Researcher: The target is FtsN, a cell division protein from Enterobacterales, possibly just one domain of it. The site consists of two helical stretches and their neighbouring loops.

The target sequence is: MQPKPQETAKAKPAEKASSQRWMVQCGSFKGTDQAESVRAGLAFEGFESRITTGGGWNRVVIGPYKDRASADSTLKRLRSSGHSSCIPLSVGG

The starting nanobody, numbered sequentially along its chain, is: QVQLQESGGGLVQAGGSLRLSCTYSGQIFFIIFMGWFRQAPGKERETVATINLLLGIPQYADAVKGRFTISRDNAKDTVYLEMNSLKPEDTAVYYCASLSVSPSGRPKRNWGQGTQVTVSS

Predicted complex (target, then binder):
Amino acid sequence: MQPKPQETAKAKPAEKASSQRWMVQCGSFKGTDQAESVRAGLAFEGFESRITTGGGWNRVVIGPYKDRASADSTLKRLRSSGHSSCIPLSVGG
Amino acid sequence: QVQLQESGGGLVQAGGSLRLSCTYSGQIFFIIFMGWFRQAPGKERETVATINLLLGIPQYADAVKGRFTISRDNAKDTVYLEMNSLKPEDTAVYYCASLSVSPSGRPKRNWGQGTQVTVSS
Repeated sequence: MQPKPQETAKAKPAEKASSQRWMVQCGSFKGTDQAESVRAGLAFEGFESRITTGGGWNRVVIGPYKDRASADSTLKRLRSSGHSSCIPLSVGG
Repeated sequence: QVQLQESGGGLVQAGGSLRLSCTYSGQIFFIIFMGWFRQAPGKERETVATINLLLGIPQYADAVKGRFTISRDNAKDTVYLEMNSLKPEDTAVYYCASLSVSPSGRPKRNWGQGTQVTVSS
């Protein structure tokens, strides 16, 4: 599930102070060994991640980030290092 | 406890090729990744290429995709970086690195001494 916040007018400054958080997901795997391997490779490159489980999937995620801009900065670094399959996720959205 | 020895750096003209080697020794049983990183003067060290030693899967920085290849020779405990179509912006000190998981479960990175690659225009 990937909710997409719409861009809105600047009349909503309280949304910037909300508890909404962002994550970066760098894979979803049925096998725990595959997820652990991806997590170790991210650690090798200086990215701390963790594995979350749900619905039979093991997801490799980085975060939380307090805003989308912080998550996007990490995504740029990940993609320049060759991790182009990572995607942003909004928590609570 | 892991020793890394790089070789193969040098001066090369733009468009040329070099092959870097990194031999690993010591407590190598726990190594799960090997990789090449580089640092140009005044810049931060950046990832060039990594390889998962268990799965054999390589990963490359965008700037080197299609030009560089990481590989390994298990019989010689050596990883290679084949660098083709070299550009002046590839000029840097290239470091071999390893990632080990100790018996305590904490990841540990080890670094080689570095080898200079200079690409002249």

Modeller: Every structure and binding effect here is computed, not measured. Each candidate mutates the nanobody and is compared with the reference, the best design so far.

Researcher: One candidate has serine in place of Phe33, glutamate in place of Leu99 and isoleucine in place of Arg109. All three originals rest on the target's Phe44, and Arg109 also hydrogen-bonds to its backbone. Is this bad news for binding?

Modeller: Yes, the prediction is worse, with no reliable pose. Losing an aromatic ring and adding a charge probably spoils the hydrophobic cover around that phenylalanine.

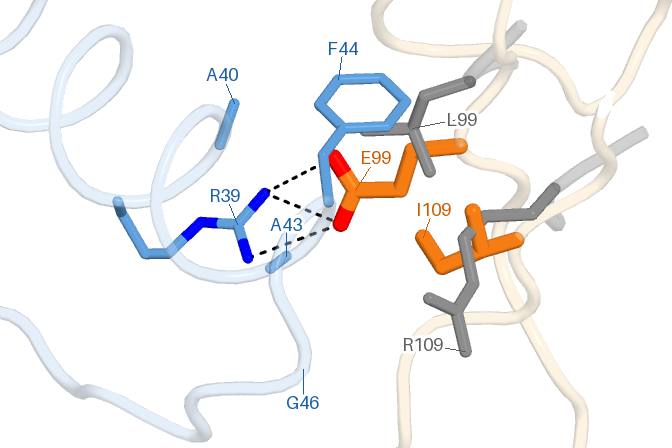
Isoleucine in place of Arg109 and glutamate in place of Leu99 near target Ala40 and Phe44, with old side chains gray, new ones orange and the target blue. These views use one predicted model apiece and draw its polar contacts as dashes; some don't hold up in repeat predictions, and the text doesn't count them.

Researcher: Take lysine in place of Gly35 and aspartate in place of Leu99. The CDR1 glycine grazes the target's Phe44, while the CDR3 leucine packs against it and Ala40. Is harm likely?

Modeller: Yes, predicted binding falls, and the placement is uncertain. Either charge could be costly to bury against a nonpolar surface.

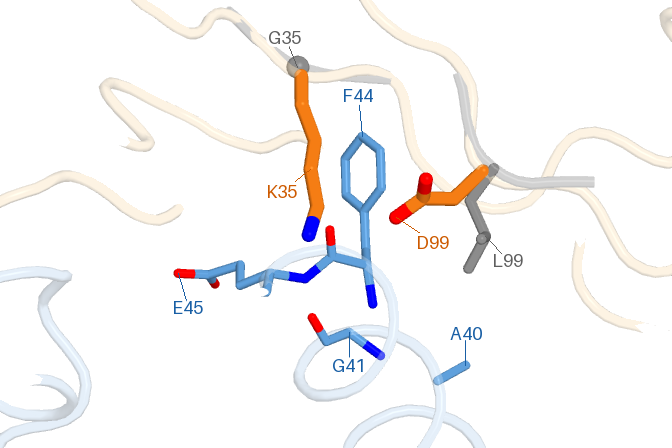
Aspartate in place of Leu99 and lysine in place of Gly35, overlaid on the reference pose near target Ala40 and Phe44.

Researcher: Classify glutamate in place of Leu55, a CDR2 residue without steady contact, plus isoleucine in place of Leu99, which meets the target's Ala40 and Phe44.

Modeller: Affinity-reducing, by prediction, with no trustworthy pose. Isoleucine branches closer to the backbone and may fit poorly, though the glutamate could also be responsible.

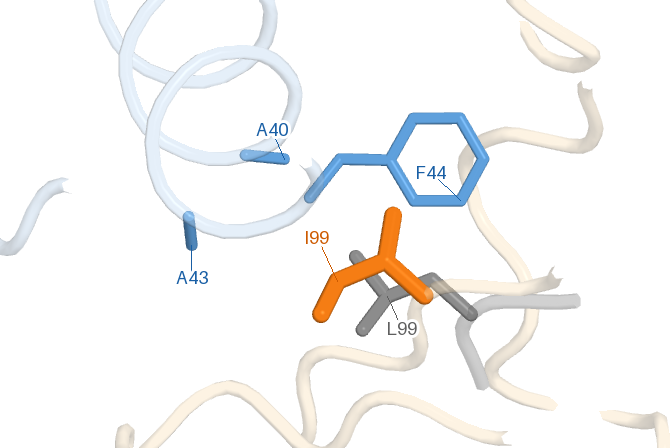
Isoleucine in place of Leu99 near target Ala40, Ala43 and Phe44.

Researcher: Consider leucine in place of Met34, which brushes the target's Phe44, and arginine in place of Val101, a CDR3 residue with no lasting contact. True or false: binding changes very little.

Modeller: False; predicted binding improves, and this becomes the reference. Leu34 still only brushes the ring, and Arg101 finds no steady partner. The binder's Arg106 gains a salt bridge to the target's Glu48, so the benefit may be indirect; the mutated residues' own contacts don't explain it.

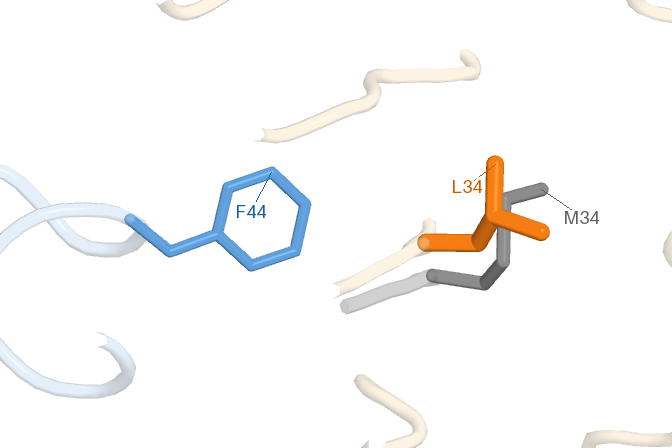
Leucine in place of Met34 near target Phe44.

Researcher: Where does a candidate stand with lysine in place of Ser98, which skims the target's Phe44, and histidine in place of Arg106, the partner of its Glu48?

Modeller: Behind the reference in predicted binding, without a settled pose. Histidine is shorter and mostly uncharged, so it probably forfeits the salt bridge, while lysine may crowd CDR3.

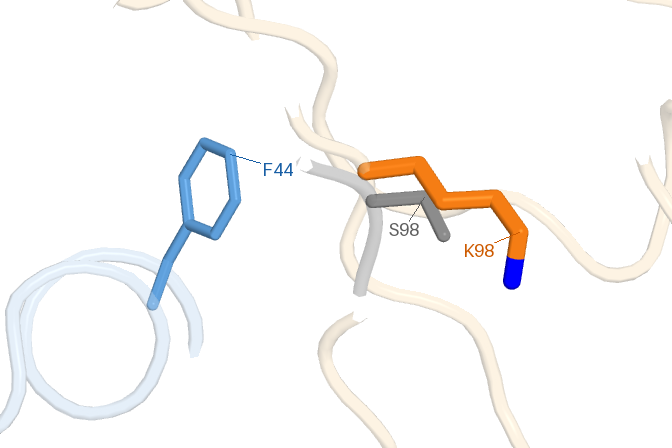
Lysine in place of Ser98 near target Phe44.

Researcher: Take aspartate in place of Gln59, asparagine in place of Arg106 and phenylalanine in place of Arg109. Gln59 now hydrogen-bonds to the target's His83 and Ser81 backbone; the arginines engage its Glu48 and Phe44 respectively. Could the interaction weaken?

Modeller: Yes, it is predicted to weaken greatly. No dependable pose emerges, but several polar links are at risk, and phenylalanine's side chain cannot replace arginine's hydrogen bond.

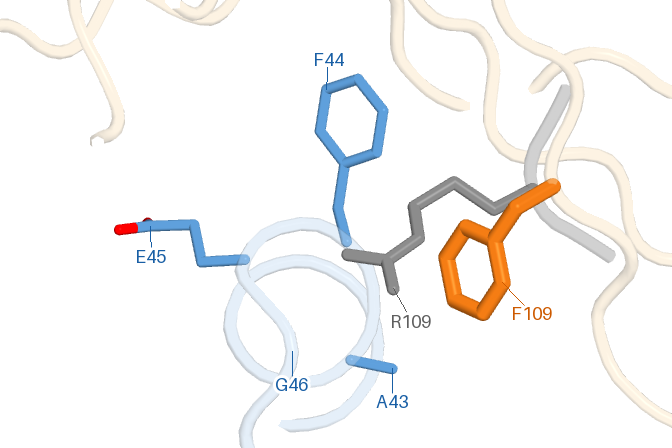
Phenylalanine in place of Arg109, overlaid on the reference pose near target Phe44 and Glu45.

Researcher: Is it bad news to have valine in place of Phe33 and alanine in place of Leu99? Both originals cover the target's Ala40 and Phe44.

Modeller: Yes, the prediction is much worse, and the docking unclear. Both replacements are nonpolar but smaller, so they probably leave gaps.

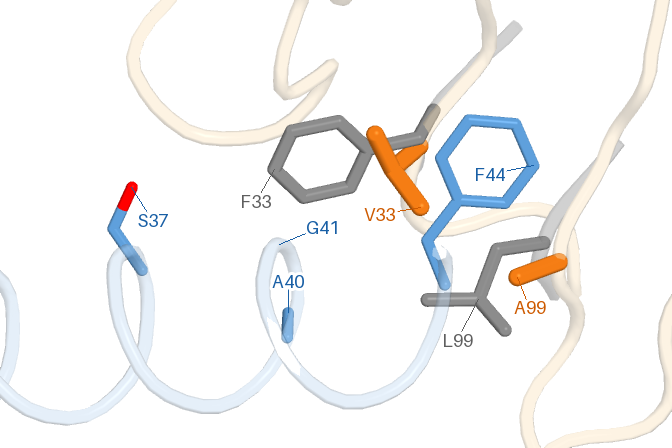
Valine in place of Phe33 and alanine in place of Leu99 near target Ala40, Gly41 and Phe44.

Researcher: In CDR1, consider proline in place of Phe33, phenylalanine in place of Leu34 and aspartate in place of Gly35. Phe33 spans the target's Ala40, Gly41 and Phe44; the others hardly reach Phe44. Is that likely harmful?

Modeller: Yes, severely so in the prediction, which leaves the contacts unresolved. Proline may distort the backbone, and the other mutations add bulk and charge beside it.

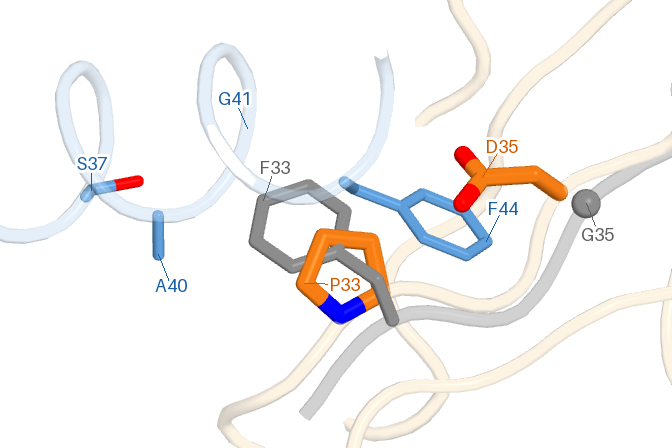
Proline in place of Phe33 and aspartate in place of Gly35, overlaid on the reference pose near target Gly41 and Phe44.

Researcher: Classify leucine in place of Gln59, valine in place of Ala97 and asparagine in place of Arg106. The originals contact the target's Ser81 to His83, Phe44 and Glu48, respectively.

Modeller: Strongly affinity-reducing, as modelled, with no firm placement. Leucine lacks glutamine's hydrogen-bonding amide, asparagine lacks arginine's charge, and valine may overfill alanine's space.

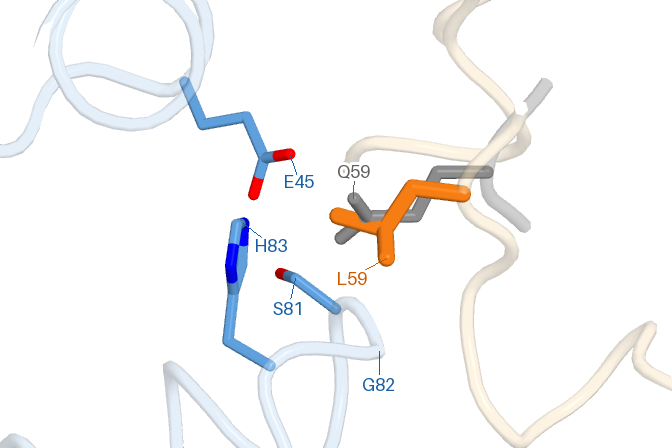
Leucine in place of Gln59 near target Ser81, Gly82 and His83.

Researcher: Next comes alanine in place of Gly35, at the edge of the target's Phe44, and isoleucine in place of Thr50, which presses against it from CDR2. True or false: little changes.

Modeller: False; computed binding deteriorates sharply. The pose is uncertain, but both residues grow, perhaps taking room the target's ring needs.

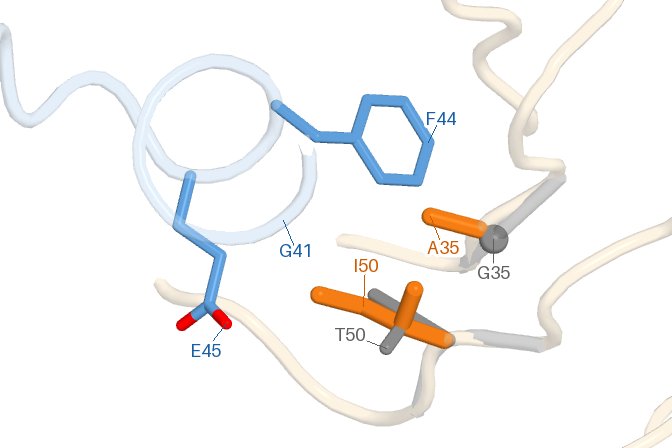
Isoleucine in place of Thr50 and alanine in place of Gly35, overlaid on the reference pose near target Phe44.

Researcher: Where does leucine in place of Ile32, with isoleucine in place of Leu99, stand? Ile32 grazes the target's Ala40; Leu99 lies against Ala40 and Phe44.

Modeller: Far behind the reference in the predictions, with no convincing pose. Size and hydrophobicity are preserved, which suggests that shape matters at one or both positions.

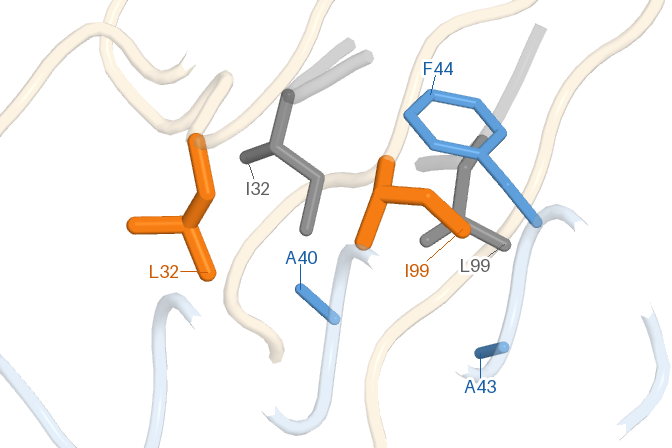
Isoleucine in place of Leu99 and leucine in place of Ile32 near target Ala40 and Phe44.

Researcher: Could aspartate in place of Phe33, serine in place of Gly35 and glutamine in place of Leu99 weaken the interaction? The originals flank the target's Phe44, the glycine only marginally.

Modeller: Yes, a large loss is predicted, and the contacts cannot be assigned. Polar groups here would probably shed water without gaining enough hydrogen bonds in return.

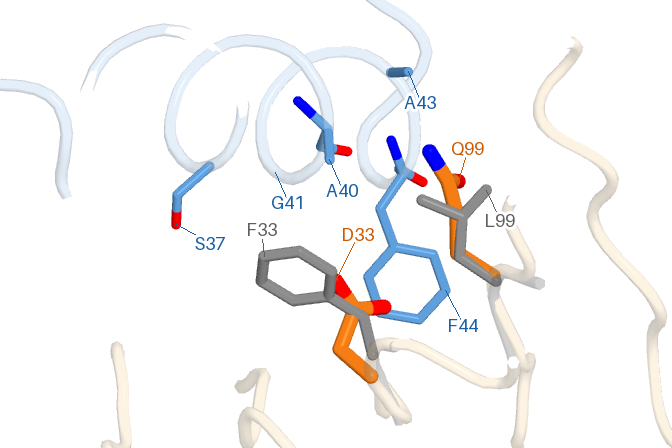
Aspartate in place of Phe33 and glutamine in place of Leu99, overlaid on the reference pose near target Ala40 and Phe44.

Researcher: Is valine in place of Leu34, with phenylalanine in place of Gly35, bad news? Both originals make only glancing contact with the target's Phe44.

Modeller: Yes, the modelled binding is far poorer and the pose unreliable. Glycine may be valuable for the space it leaves, although valine's effect cannot be separated.

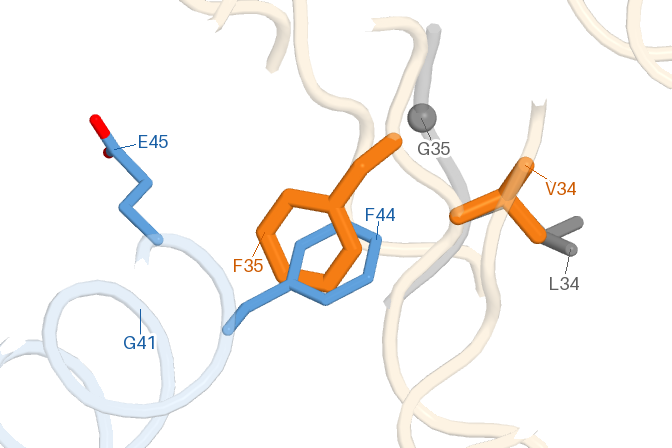
Phenylalanine in place of Gly35 and valine in place of Leu34, overlaid on the reference pose near target Phe44.

Researcher: Is harm likely from glutamate in place of Leu34 and tyrosine in place of Arg109? The leucine skims the target's Phe44; the arginine lies along it and bonds to its backbone.

Modeller: Yes, considerable harm is predicted, with no clear docking. Tyrosine may not reproduce arginine's flexible reach, and position 34 usually faces a nanobody's core, where charge is unwelcome.

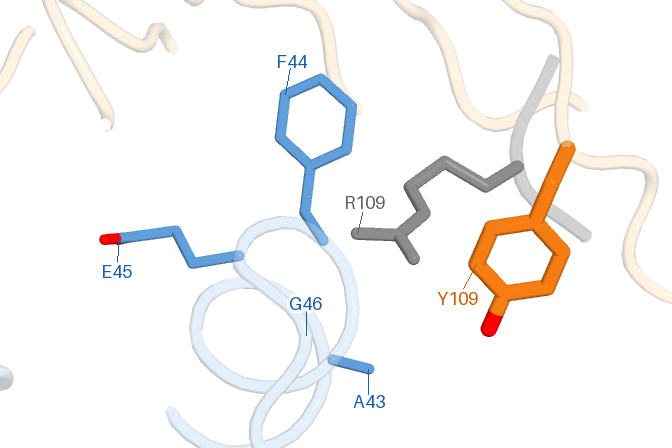
Tyrosine in place of Arg109, overlaid on the reference pose near target Phe44 and Glu45.

Researcher: Classify valine in place of Leu99, beside the target's Ala40 and Phe44, with glutamate in place of Arg106, which pairs with its Glu48.

Modeller: Markedly affinity-reducing, by prediction. The placement is doubtful, but valine has less reach, and reversing the charge could turn attraction into repulsion.

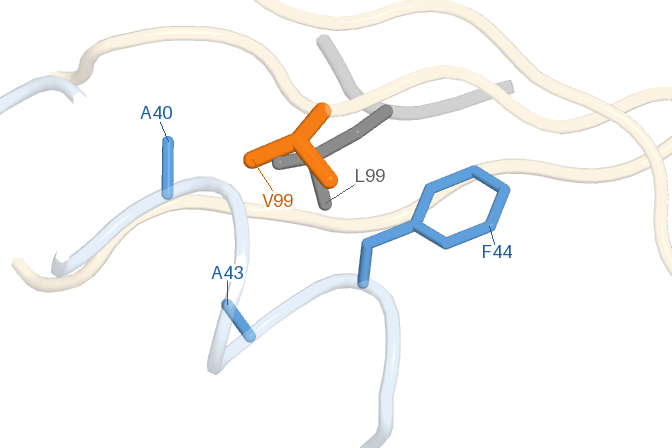
Valine in place of Leu99 near target Ala40, Ala43 and Phe44.

Researcher: Consider tyrosine in place of Phe33 and tyrosine in place of Gln59. The originals contact the target's Ala40, Gly41 and Phe44, and its Ser81 to His83, respectively. True or false: binding hardly changes.

Modeller: False; predicted binding drops steeply, without a credible pose. The added hydroxyl at 33 may not fit against the helix, or the ring at 59 may disrupt the hydrogen bonds.

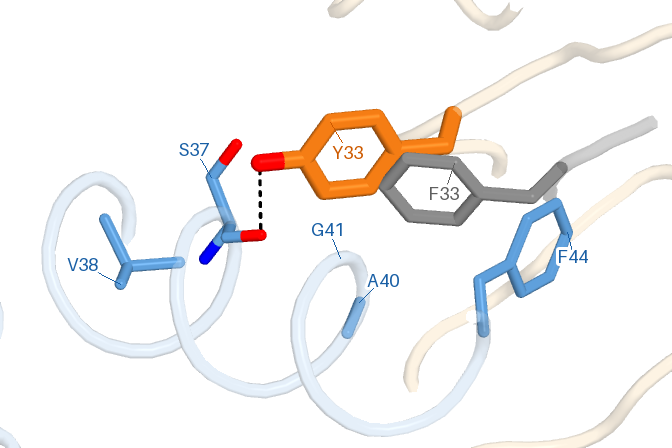
Tyrosine in place of Phe33 near target Ser37, Ala40, Gly41 and Phe44.

Researcher: Where does isoleucine in place of Ser98, with asparagine in place of Leu99, stand? The serine just reaches the target's Phe44, while the leucine covers it and Ala40.

Modeller: Far behind the reference, as computed, with the contacts undetermined. Asparagine makes a hydrophobic contact polar, and extra bulk next door probably cannot compensate.

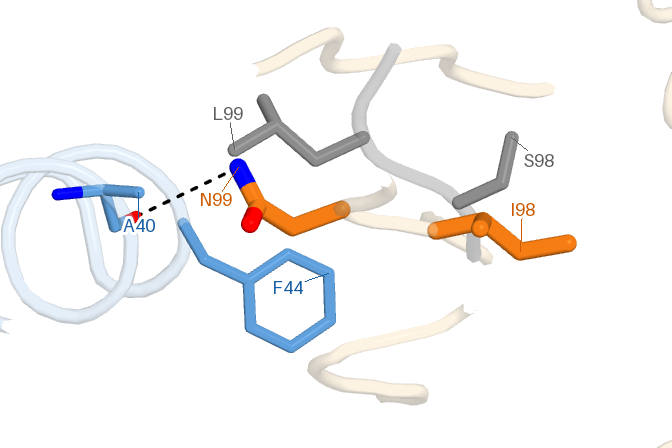
Asparagine in place of Leu99 and isoleucine in place of Ser98 near target Ala40 and Phe44.

Researcher: Take tyrosine in place of Leu55 and threonine in place of Ile57 in CDR2, with glutamate in place of Pro107 in CDR3. None of the originals contacts the target steadily. Could the interaction weaken?

Modeller: Unlikely; it is predicted to strengthen greatly, and this becomes the reference. Tyr55 settles against the target's Ser37, while Thr57 has no steady partner. Glu107 forms a salt bridge with the target's Arg39, and the previously introduced Arg101 now packs against its Glu36 and forms another.

There are costs: Glu107 also lies near the like-charged Glu36, and Arg101 near Arg39. The binder's Arg106 loses its bridge to target Glu48, and its Asp62 stops packing against target Ser80. The paired charges and added ring plausibly outweigh these, but no single mutation can take the credit.

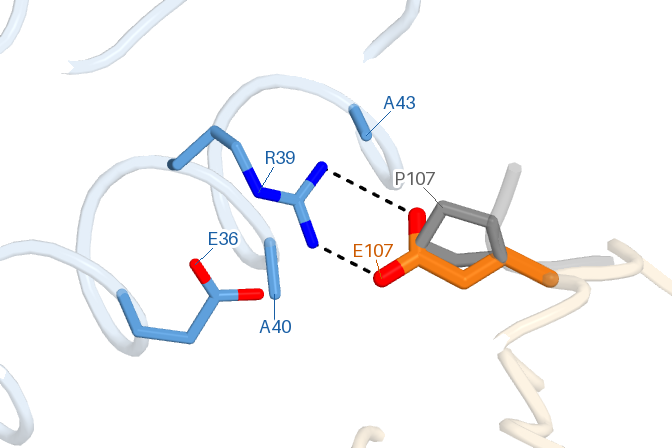
Glutamate in place of Pro107 near target Glu36 and Arg39.

Researcher: Is glutamate in place of Ile32, with valine in place of Leu99, bad news? Both originals meet the target's Ala40, the isoleucine only faintly, and the leucine also meets Phe44.

Modeller: Yes, predicted binding is much worse, with no secure pose. Valine may leave a gap, while glutamate brings charge near a nonpolar patch.

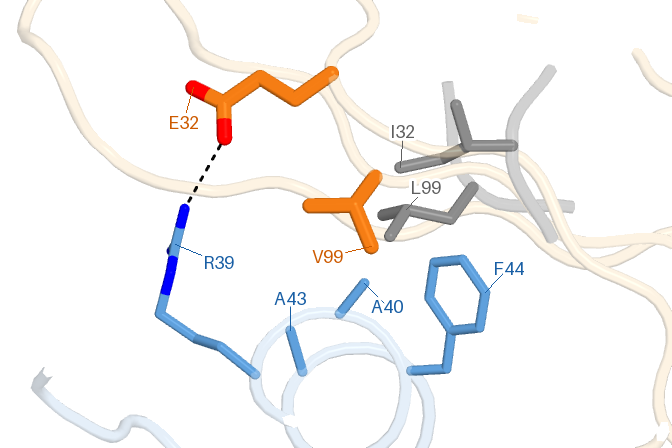
Valine in place of Leu99 and glutamate in place of Ile32 near target Ala40 and Phe44.

Researcher: Which design is best overall?

Modeller: The one carrying Leu34, Tyr55, Thr57, Arg101 and Glu107. It is predicted to bind far better than the start, with moderate confidence in the interface.

Its sequence is: QVQLQESGGGLVQAGGSLRLSCTYSGQIFFIIFLGWFRQAPGKERETVATINLLYGTPQYADAVKGRFTISRDNAKDTVYLEMNSLKPEDTAVYYCASLSRSPSGREKRNWGQGTQVTVSS

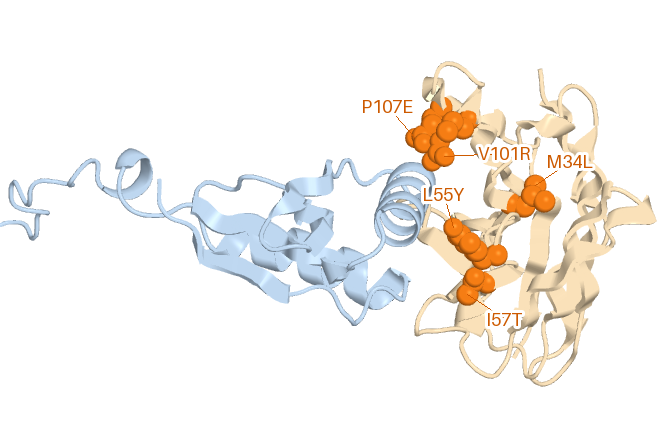
The final complex, with the target pale blue, the binder pale orange and side chains that differ from the start as orange spheres.

Researcher: What does this target want from a binder?

Modeller: The predictions favor a close-fitting, largely nonpolar cradle for the target's Phe44 and neighbouring Ala40. The binder supplies aromatic Phe33 and Phe37, aliphatic Leu99, compact Thr50 and Ala97, and room at Gly35, while Arg109 adds packing and a hydrogen bond to the target's backbone.

Around this, they favor polar partners: the binder's Thr47 and Gln59 for target Glu45, Gln59 also for Ser81 and His83, and Asn52, supported by Tyr55's ring, for Ser37. The binder's Asp62 bonds backbone to backbone with target Ser80, and its Arg101 and Glu107 complement target Glu36 and Arg39.

They argue against charging, shrinking or crowding the cradle, or removing Gln59's amide. Even conservative replacements of Leu99 appear only in poorer candidates, although mutations always come in combination, so individual blame remains uncertain. The predicted gains come from positions that start with little or no target contact.